Guess the Mutation: A Nanobody Against a DUF6950 Domain-Containing Protein

The target is a DUF6950 domain-containing protein from Paracoccus, possibly one domain of it: MADRLGAFVEATASRPWDWATDNCTFWVADWALMRWGADFAARYRDRCRSEADAAALTAGGLVALVEPEIALPRKDAPAEGDIGVIEFRGRQVSAIWSGSHWLIRTPRGVAMVRARAIAIWGD

The first parent sequence is a nanobody, numbered straight along the chain: QVQLQESGGGLVEAGGSLRLSCLGSGLISDFLLVGWFRQAPGKEREFVASIPTFGDWTNYADSVKGRFTISRDNAKNTVYLQMSSLKPEDTAVYYCAGYSGGGGWVWGQGTQVTVSS

Folding the sequences together gives this model.
């Protein structure tokens, strides 16, 4: 798992931030597609082109937006490579569990953070 | 933009085997993921299998698990789908697809697989 997650981060970390293609949620959705073969963000990718679009889509909460699209079981604790929604600086943010920290995609790259998980999914 | 070309399709009897190949006009390693999809007449295109270009894990649709194997040969710039124990319901046009992230898929033209009952 660590080699796979490390390889994903290396392949994607230098991509420029883009609200349509490379943001915190779509980055995690790309991981889920590669890991489990299903893209939980598929229906939203055409509807997001800007920060304002992202704010409108997530107005009811990020968990509420993505959970109906995620076929994986909800979990109480993450295992390495599991996905989640965390509380970070007063916002819900999509993240990948590294085994010790949550990984998030930011405009400056990939950051490792410690944060409270609101929801966790995995196999 | 890398173009993908499938080969290896054909007519085969139920229980038989075929190996599909997907060759890129440029480096397949420029994708994050290569996958196989199929579309039977009157049905929507469905996922079959995928393999990342930088790892060895694979994903399969439940309907093909244990019968189909996806693999990658980086030296030959090729992704394969080994199909075994074929059934008439596997009859479809099979598409190779490369994924660059952010919802961006590049599709091949497809290769017909027909499994006689």
């Amino acid at each position: 798992m660590a080699d796979r997650l490390g390889a994903f981060v290396e392949a994607t970390a230098s991509r420029p931030w883009d609200w349509a293609t490379d943001n915190c949620t779509f980055w995690v959705a790309d991981w889920a597609l590669m890991r489990w073969g299903a893209d939980f963000a598929a229906r939203y990718r055409d509807r997001c082109r800007s920060e304002a679009d992202a704010a409108a889509l997530t107005a009811g909460g990020l968990v509420a937006l993505v959970e109906p699209e995620i076929a994986l079981p909800r979990k109480d604790a993450p295992a390495e490579g599991d996905i989640g929604v965390i509380e970070f600086r007063g916002r819900q943010v999509s993240a990948i569990w590294s085994g010790s920290h949550w990984l998030i995609r930011t405009p400056r790259g990939v950051a490792m953070v410690r944060a409270r998980a609101i929801a966790i999914w995995g196999d | 933009q890398v173009q993908l070309q499938e080969s290896g399709g054909g007519l085969v009897e139920a229980g038989g085997s075929l190996r599909l190949s997907c060759l890129g006009s440029g480096l397949i390693s420029d994708f994050l993921l290569v996958g196989w999809f199929r579309q039977a007449p009157g049905k929507e295109r469905e996922f079959v299998a995928s393999i990342p270009t930088f790892g060895d894990w694979t994903n399969y649709a439940d309907s093909v698990k244990g019968r189909f194997t996806i693999s990658r040969d980086n030296a030959k710039n090729t992704v394969y789908l080994q199909m075994s124990s074929l059934k008439p319901e596997d009859t479809a046009v099979y598409y190779c697809a490369g994924y660059s992230g952010g919802g961006g898929w590049v599709w091949g033209q497809g290769t017909q697989v027909t499994v006689s009952s």

The structures and binding outcomes below are all computed by a model, so treat them as plausible guesses, not measurements.

Relative to the parent sequence, is the variant carrying N59I (CDR2) and G102W (CDR3) a tighter or a looser binder of the target?

Prediction: Looser, by a wide margin, so the parent sequence stays. Binder Asn59 uses its side chain to hydrogen-bond the backbone of target Met34 and Arg35, and it packs against target Trp36 and Gly37. Binder Gly102 hydrogen-bonds target Asp30 through its own backbone. Neither replacement settles into a reliable position. Isoleucine cannot hydrogen-bond through its side chain and tryptophan is far bulkier than glycine, so either could be to blame.

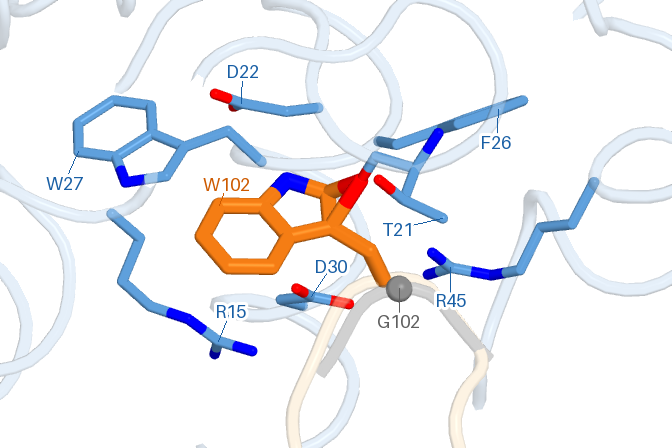
G102W, with the old side chain in gray, the new one in orange and target residues, including Arg15, Asp30 and Arg45, in blue. Only one of the repeated predictions is pictured each time, with dashes for its possible hydrogen bonds; the discussion ignores those that don't recur across predictions.

What are L33I (CDR1) and G102A (CDR3) likely to do to binding when made together?

Prediction: Likely diminish it, severely; neither is kept. Binder Leu33 packs on target Leu33 and Met34, while Gly102 supplies the backbone hydrogen bond to target Asp30. The model places neither new residue with confidence. Both changes are small, which may mean that one of these spots has little room for a different shape, but the pair doesn't reveal which.

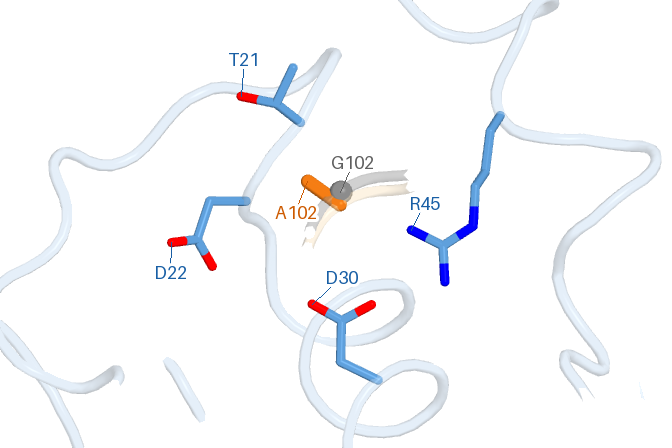
G102A, shown with target residues Thr21, Asp22, Asp30 and Arg45.

Assess whether Y99V, in CDR3, damages binding to the target.

Prediction: It does; binding suffers badly, and the parent sequence is unchanged. Binder Tyr99 hydrogen-bonds target Asp30 and Arg45 and packs on target Asp30 and Leu33. Val99 has no dependable placement. Valine has neither the hydroxyl nor the aromatic ring, which probably explains the loss.

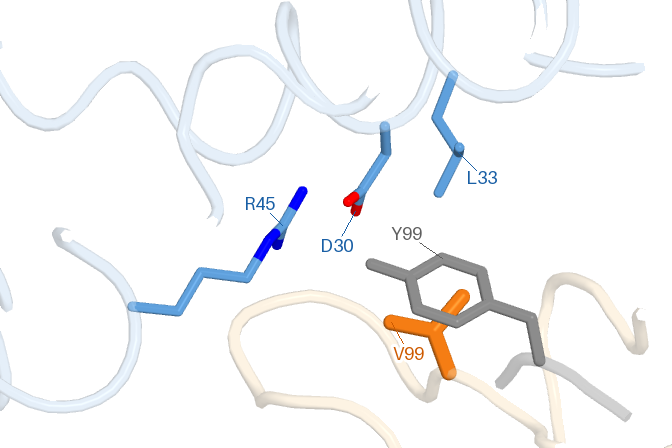
Y99V, shown with target residues Asp30, Leu33 and Arg45.

Does combining L32I (CDR1) with N59D (CDR2) leave binding intact?

Prediction: No, it impairs binding heavily, and both mutations are dropped. Binder Leu32 packs on target Thr12 and Met34, and the Asn59 side chain bonds to the backbone of target Met34 and Arg35. Both replacements lack a confident position. Aspartate swaps a neutral amide for a negative charge, a likely problem for those hydrogen bonds, though L32I may contribute too.

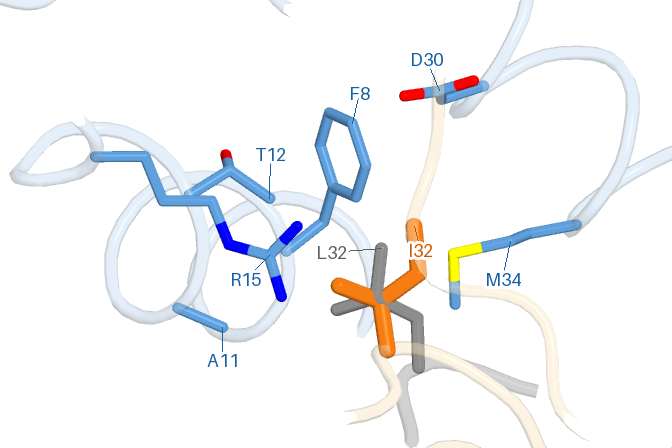
L32I, shown with target residues Phe8, Ala11, Thr12, Arg15, Asp30 and Met34.

Would you be able to tell me whether S100L, in CDR3, damages the interface between this binder and the target?

Prediction: No, binding likely holds at about the same level, and the parent sequence keeps its serine. Residue 100 hydrogen-bonds target Arg15 through the binder's backbone, and that bond is present before and after. A contact made by the backbone can plausibly survive a change of side chain.

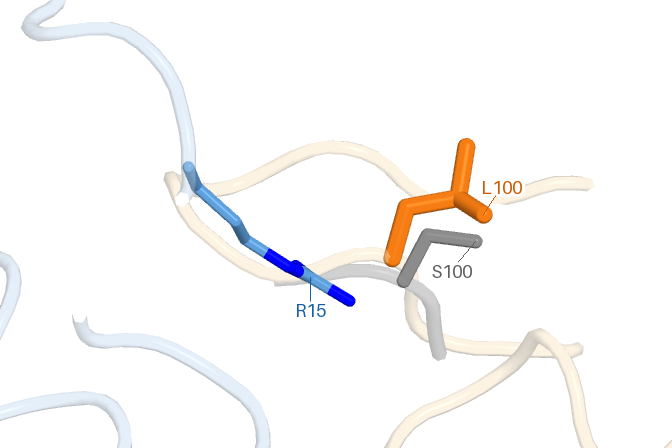
S100L, shown with target residue Arg15.

Do L33M (CDR1) and G104R (CDR3) together hurt the binder's binding?

Prediction: No, they help, and both mutations enter the parent sequence. Met33 packs on target Leu33 and Met34, just as Leu33 did. Position 104 has no steady target contact as glycine or as arginine. The contacts therefore don't explain the gain, and the two mutations can't be credited separately.

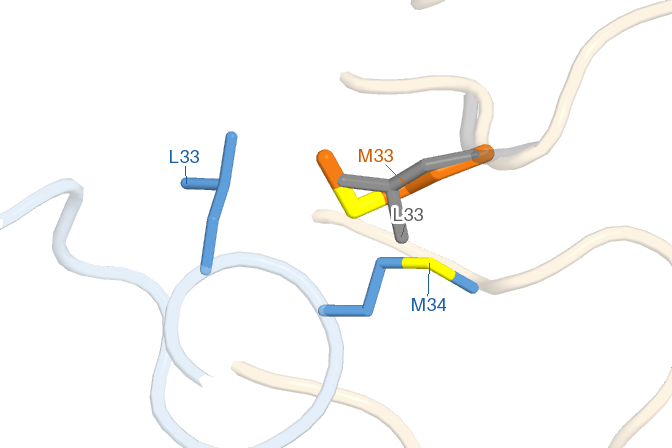
L33M, shown with target residues Leu33 and Met34.

Relative to the parent sequence, is the W57G variant, changed in CDR2, a tighter or a looser binder?

Prediction: Looser, and by a lot; Trp57 stays. This tryptophan packs on target Arg4, Trp31, Met34 and Arg35, and its side chain hydrogen-bonds the backbone of target Met34. Gly57 has no reliable placement. Glycine has no side chain to do any of this work, which fits the large loss.

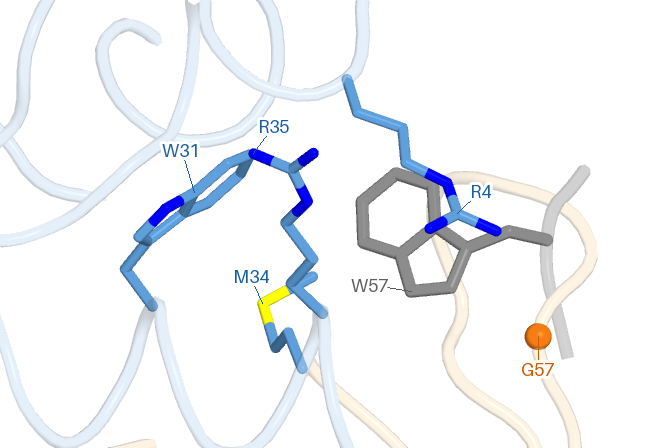
W57G, shown with target residues Arg4, Trp31, Met34 and Arg35.

What's W105F, late in CDR3, likely to do to binding?

Prediction: Likely diminish it, though not as drastically as W57G; the tryptophan is retained. Binder Trp105 only grazes target Leu33, and Phe105 has no steady contact with the target. Phenylalanine is the smaller aromatic, so it may fall short of that light touch.

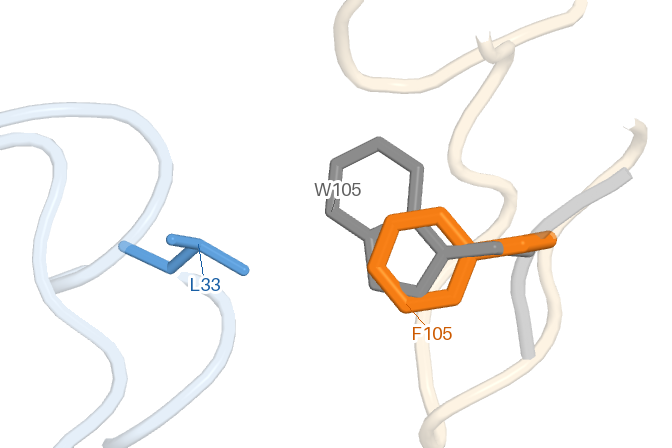
W105F, shown with target residue Leu33.

Assess whether P52A, in CDR2, damages binding to the target.

Prediction: It doesn't; binding improves, and Ala52 joins the parent sequence. Pro52 makes only glancing contact with target Met34, whereas Ala52 packs against it. Nearby, binder Trp57 gains target Met1, and binder Leu32 trades target Thr12 for Phe8. Losing proline's rigid ring may let this loop sit closer.

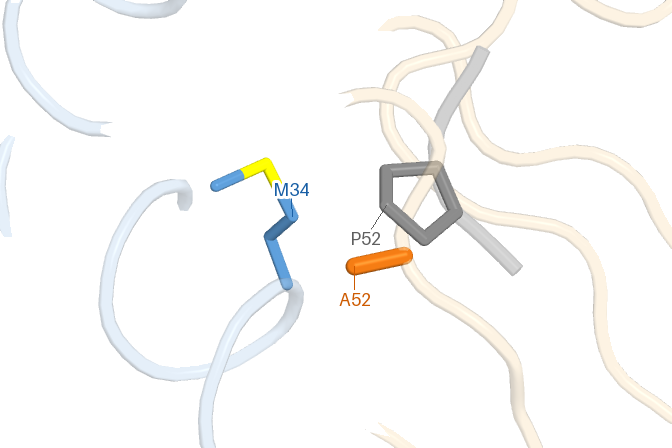
P52A, shown with target residue Met34.

Does S100L leave binding intact when made in this updated parent sequence?

Prediction: Yes, essentially untouched, and Ser100 stays in place. The binder's backbone still hydrogen-bonds target Arg15 from position 100. Elsewhere, binder Leu32 picks up target Thr12 and binder Tyr99 loses its hydrogen bond to target Arg45. The side chain at 100 itself seems to matter little here.

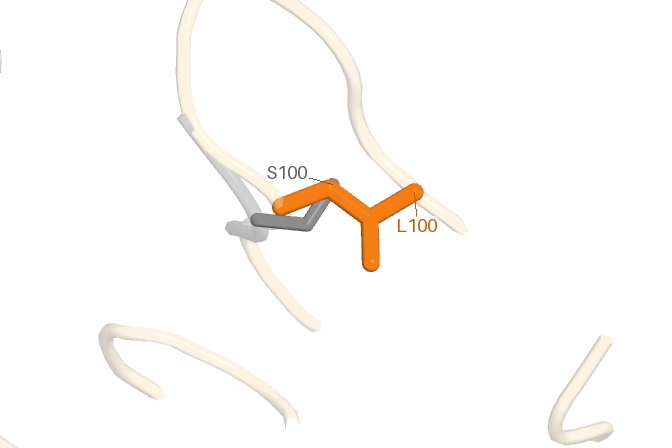
S100L, with no target residue close enough to be drawn.

Would you be able to tell me whether A52F, in CDR2, damages the interface between this binder and the target?

Prediction: Yes, binding likely suffers greatly, so Ala52 remains. Phe52 still packs on target Met34, but its neighbors lose ground: binder Trp57 gives up target Met34 and binder Asn59 gives up target Gly37. Binder Leu32 swaps target Phe8 for Thr12. Phenylalanine is much larger than alanine and may crowd the residues around it.

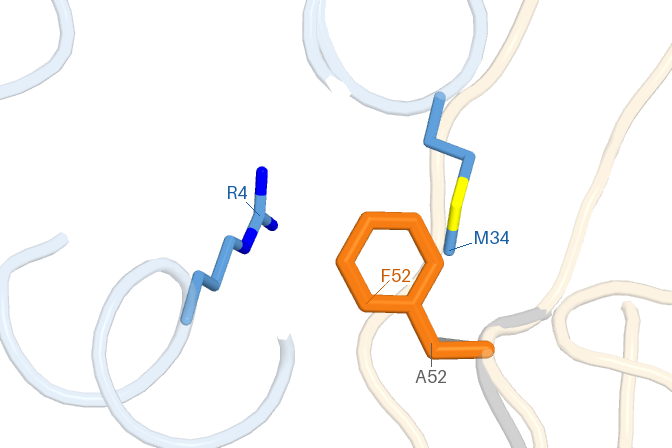
A52F, with the old binder laid onto the new pose and target residues Arg4 and Met34 drawn.

Does pairing G55D (CDR2) with S100R (CDR3) hurt the binder's binding?

Prediction: Yes, it hurts binding a great deal, and neither mutation is kept. Gly55 only brushes target Arg4, while Asp55 packs on it and forms a salt bridge. Residue 100 keeps its backbone hydrogen bond to target Arg15. However, Ala52 loses target Met34 and Trp57 loses target Met1. Leu32 trades target Phe8 for Thr12, and Arg104 gains target Thr21. One possible cost is the positive charge of Arg100 near target Arg15, but the pair leaves this unproven.

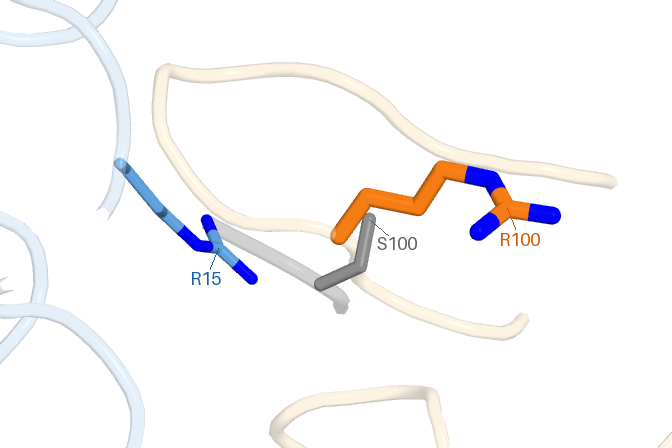
S100R, shown with target residue Arg15.

Relative to the parent sequence, is the variant with F54L and N59D, both in CDR2, a tighter or a looser binder?

Prediction: Looser, by a large step, and the parent sequence stands. Binder Phe54 packs on target Ala7, Phe8, Ala11 and Met34. Asn59 hydrogen-bonds the backbone of target Arg35 with its side chain and packs on target Trp36 and Gly37. Neither new residue is placed confidently. Leucine lacks the aromatic ring and aspartate lacks the amide; either loss could matter.

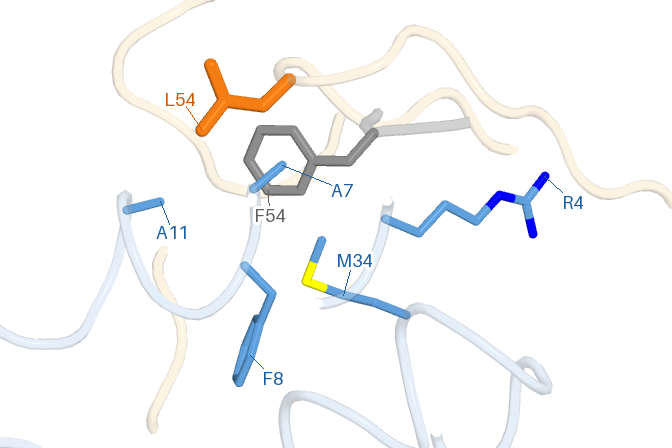
F54L, shown with target residues Arg4, Ala7, Phe8, Ala11 and Met34.

What are G55A (CDR2) and S100L (CDR3) likely to do to binding as a pair?

Prediction: Likely enhance it, and both are carried forward. Ala55 lightly touches target Ala7 where Gly55 touched Arg4, and residue 100 keeps its backbone hydrogen bond to target Arg15. Binder Asn59 regains a side-chain hydrogen bond to the backbone of target Met34, and Arg104 gains target Thr21. In exchange, Ala52 loses Met34, Trp57 loses Met1, and Leu32 moves from Phe8 to Thr12. Since S100L alone is neutral, G55A may drive the gain, but only the pair is tested.

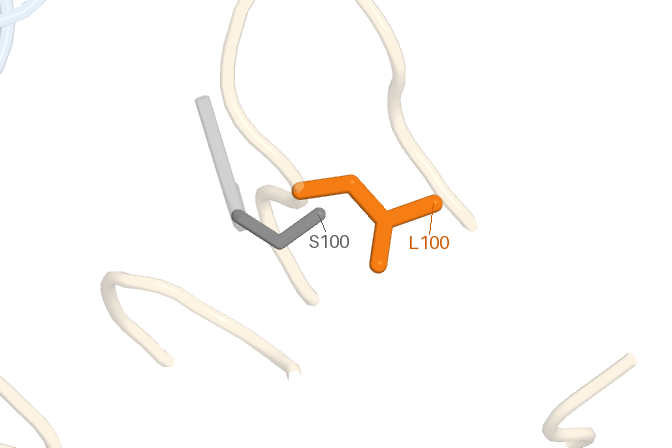
S100L, with no target residue close enough to be drawn.

Assess whether F54P (CDR2) plus G102S (CDR3) damages binding to the target.

Prediction: It does; binding suffers severely, and both are rejected. Pro54 keeps target Ala7, Phe8 and Met34 but loses Ala11. Ser102 retains the backbone hydrogen bond to target Asp30. Binder Arg104 loses both its packing on target Thr21 and its salt bridge with target Asp22. Proline is smaller than phenylalanine and not aromatic, a plausible part of the cost.

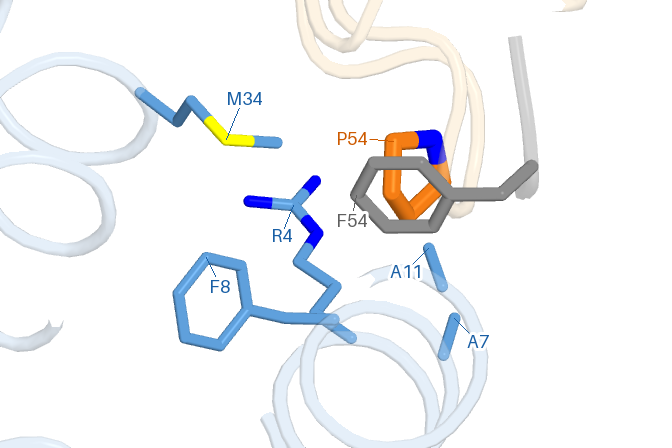
F54P, shown with target residues Arg4, Ala7, Phe8, Ala11 and Met34.

Does L32F, in CDR1, leave binding intact?

Prediction: No, it impairs binding strongly, and Leu32 stays. Phe32 keeps every contact leucine had, with target Thr12, Arg15 and Met34, and adds Ala11. The contact list doesn't account for the loss; the larger ring may simply fit poorly.

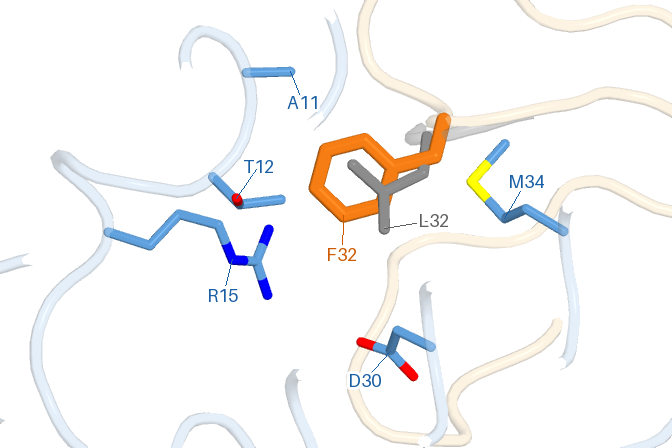
L32F, shown with target residues Ala11, Thr12, Arg15, Asp30 and Met34.

Would you be able to tell me whether Y99L and L100T, neighbors in CDR3, damage the interface between this binder and the target?

Prediction: Yes, binding likely suffers badly, and the parent sequence is unchanged. Leu99 still packs on target Leu33 but loses the hydrogen bond to target Asp30 and the packing there, as expected without tyrosine's hydroxyl and ring. Thr100 loses the backbone hydrogen bond to target Arg15. Arg104 also gives up target Thr21 and Asp22 and ends up near the like-charged Arg49, while Leu32 gains target Asp30. The two mutations' shares can't be separated.

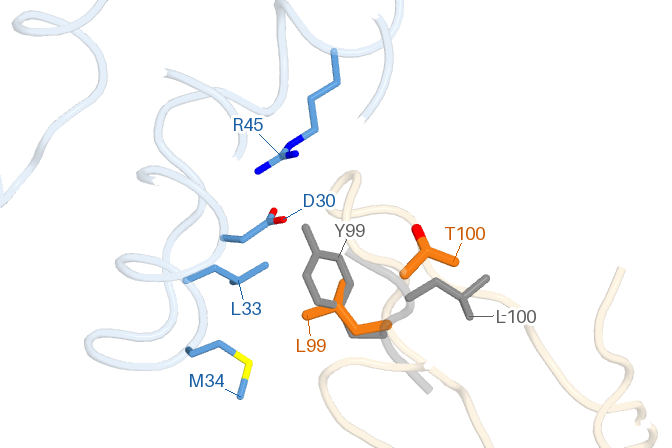
Y99L and L100T, shown with target residues Asp30, Leu33, Met34 and Arg45.

Does D56N, in CDR2, hurt the binder's binding?

Prediction: No, binding is essentially unchanged, and Asp56 is kept. Both residues only skim target Arg4. Removing the negative charge costs little, which suggests that it isn't doing much at this distance.

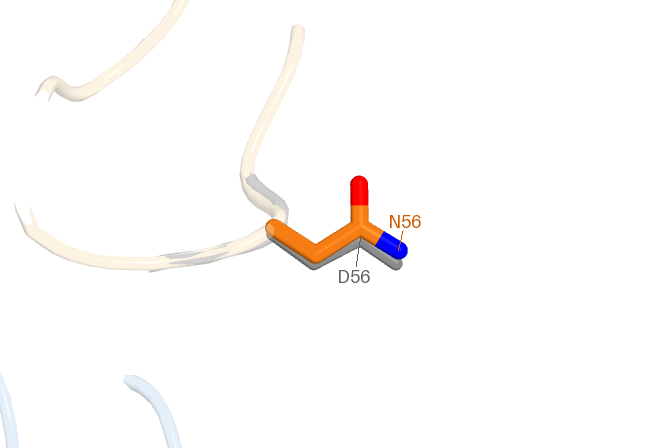
D56N, with no target residue close enough to be drawn.

Relative to the parent sequence, is the M33W variant, changed in CDR1, a tighter or a looser binder?

Prediction: Looser, by a wide margin, so Met33 remains. Trp33 still packs on target Met34 but loses target Leu33. Tryptophan's bulk and rigidity probably suit this spot less well than methionine's slim, flexible chain.

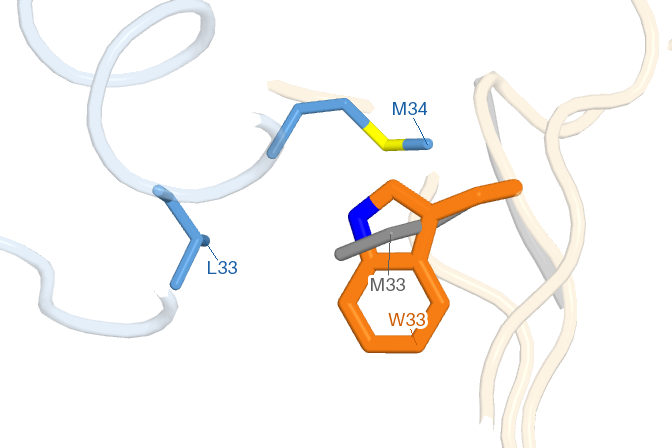
M33W, shown with target residues Leu33 and Met34.

The overall best is therefore the parent sequence carrying L33M, P52A, G55A, S100L and G104R, predicted to bind far better than the first: QVQLQESGGGLVEAGGSLRLSCLGSGLISDFLMVGWFRQAPGKEREFVASIATFADWTNYADSVKGRFTISRDNAKNTVYLQMSSLKPEDTAVYYCAGYLGGGRWVWGQGTQVTVSS

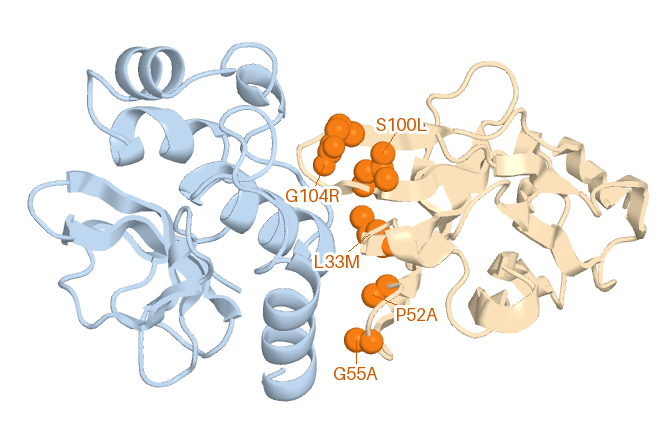
The whole final complex, with the target in pale blue, the binder in pale orange and the side chains that differ from the start as orange spheres.

What does this target want from a binder? The predictions favor large aromatics at three positions. Trp57 covers target Arg4, Trp31, Met34 and Arg35; Phe54 fills the patch around target Ala7, Phe8, Ala11 and Met34; and Tyr99 combines ring packing with a hydrogen bond to target Asp30. W57G and Y99V each fail alone, while both Phe54 replacements were tested only in pairs.

Around target Leu33 and Met34, the predictions favor slimmer side chains: leucine at 32, methionine or leucine at 33 and alanine at 52. Larger aromatics at these positions are each predicted to be very costly. Asn59 appears to need its amide, and Gly102 looks best left as glycine, though every change at either position came with another.

At position 100 the backbone contact with target Arg15 seems to count most. Leucine is tolerated there, while arginine and threonine appear only in losing pairs. Arg104 ends up in a salt bridge with target Asp22 despite sitting near the like-charged Arg15, but its own contribution was never isolated. Trp105 is worth keeping, and position 56 seems indifferent to losing its charge. Finally, the salt bridge from Asp55 didn't rescue its variant, so a new contact alone is no guarantee of tighter predicted binding.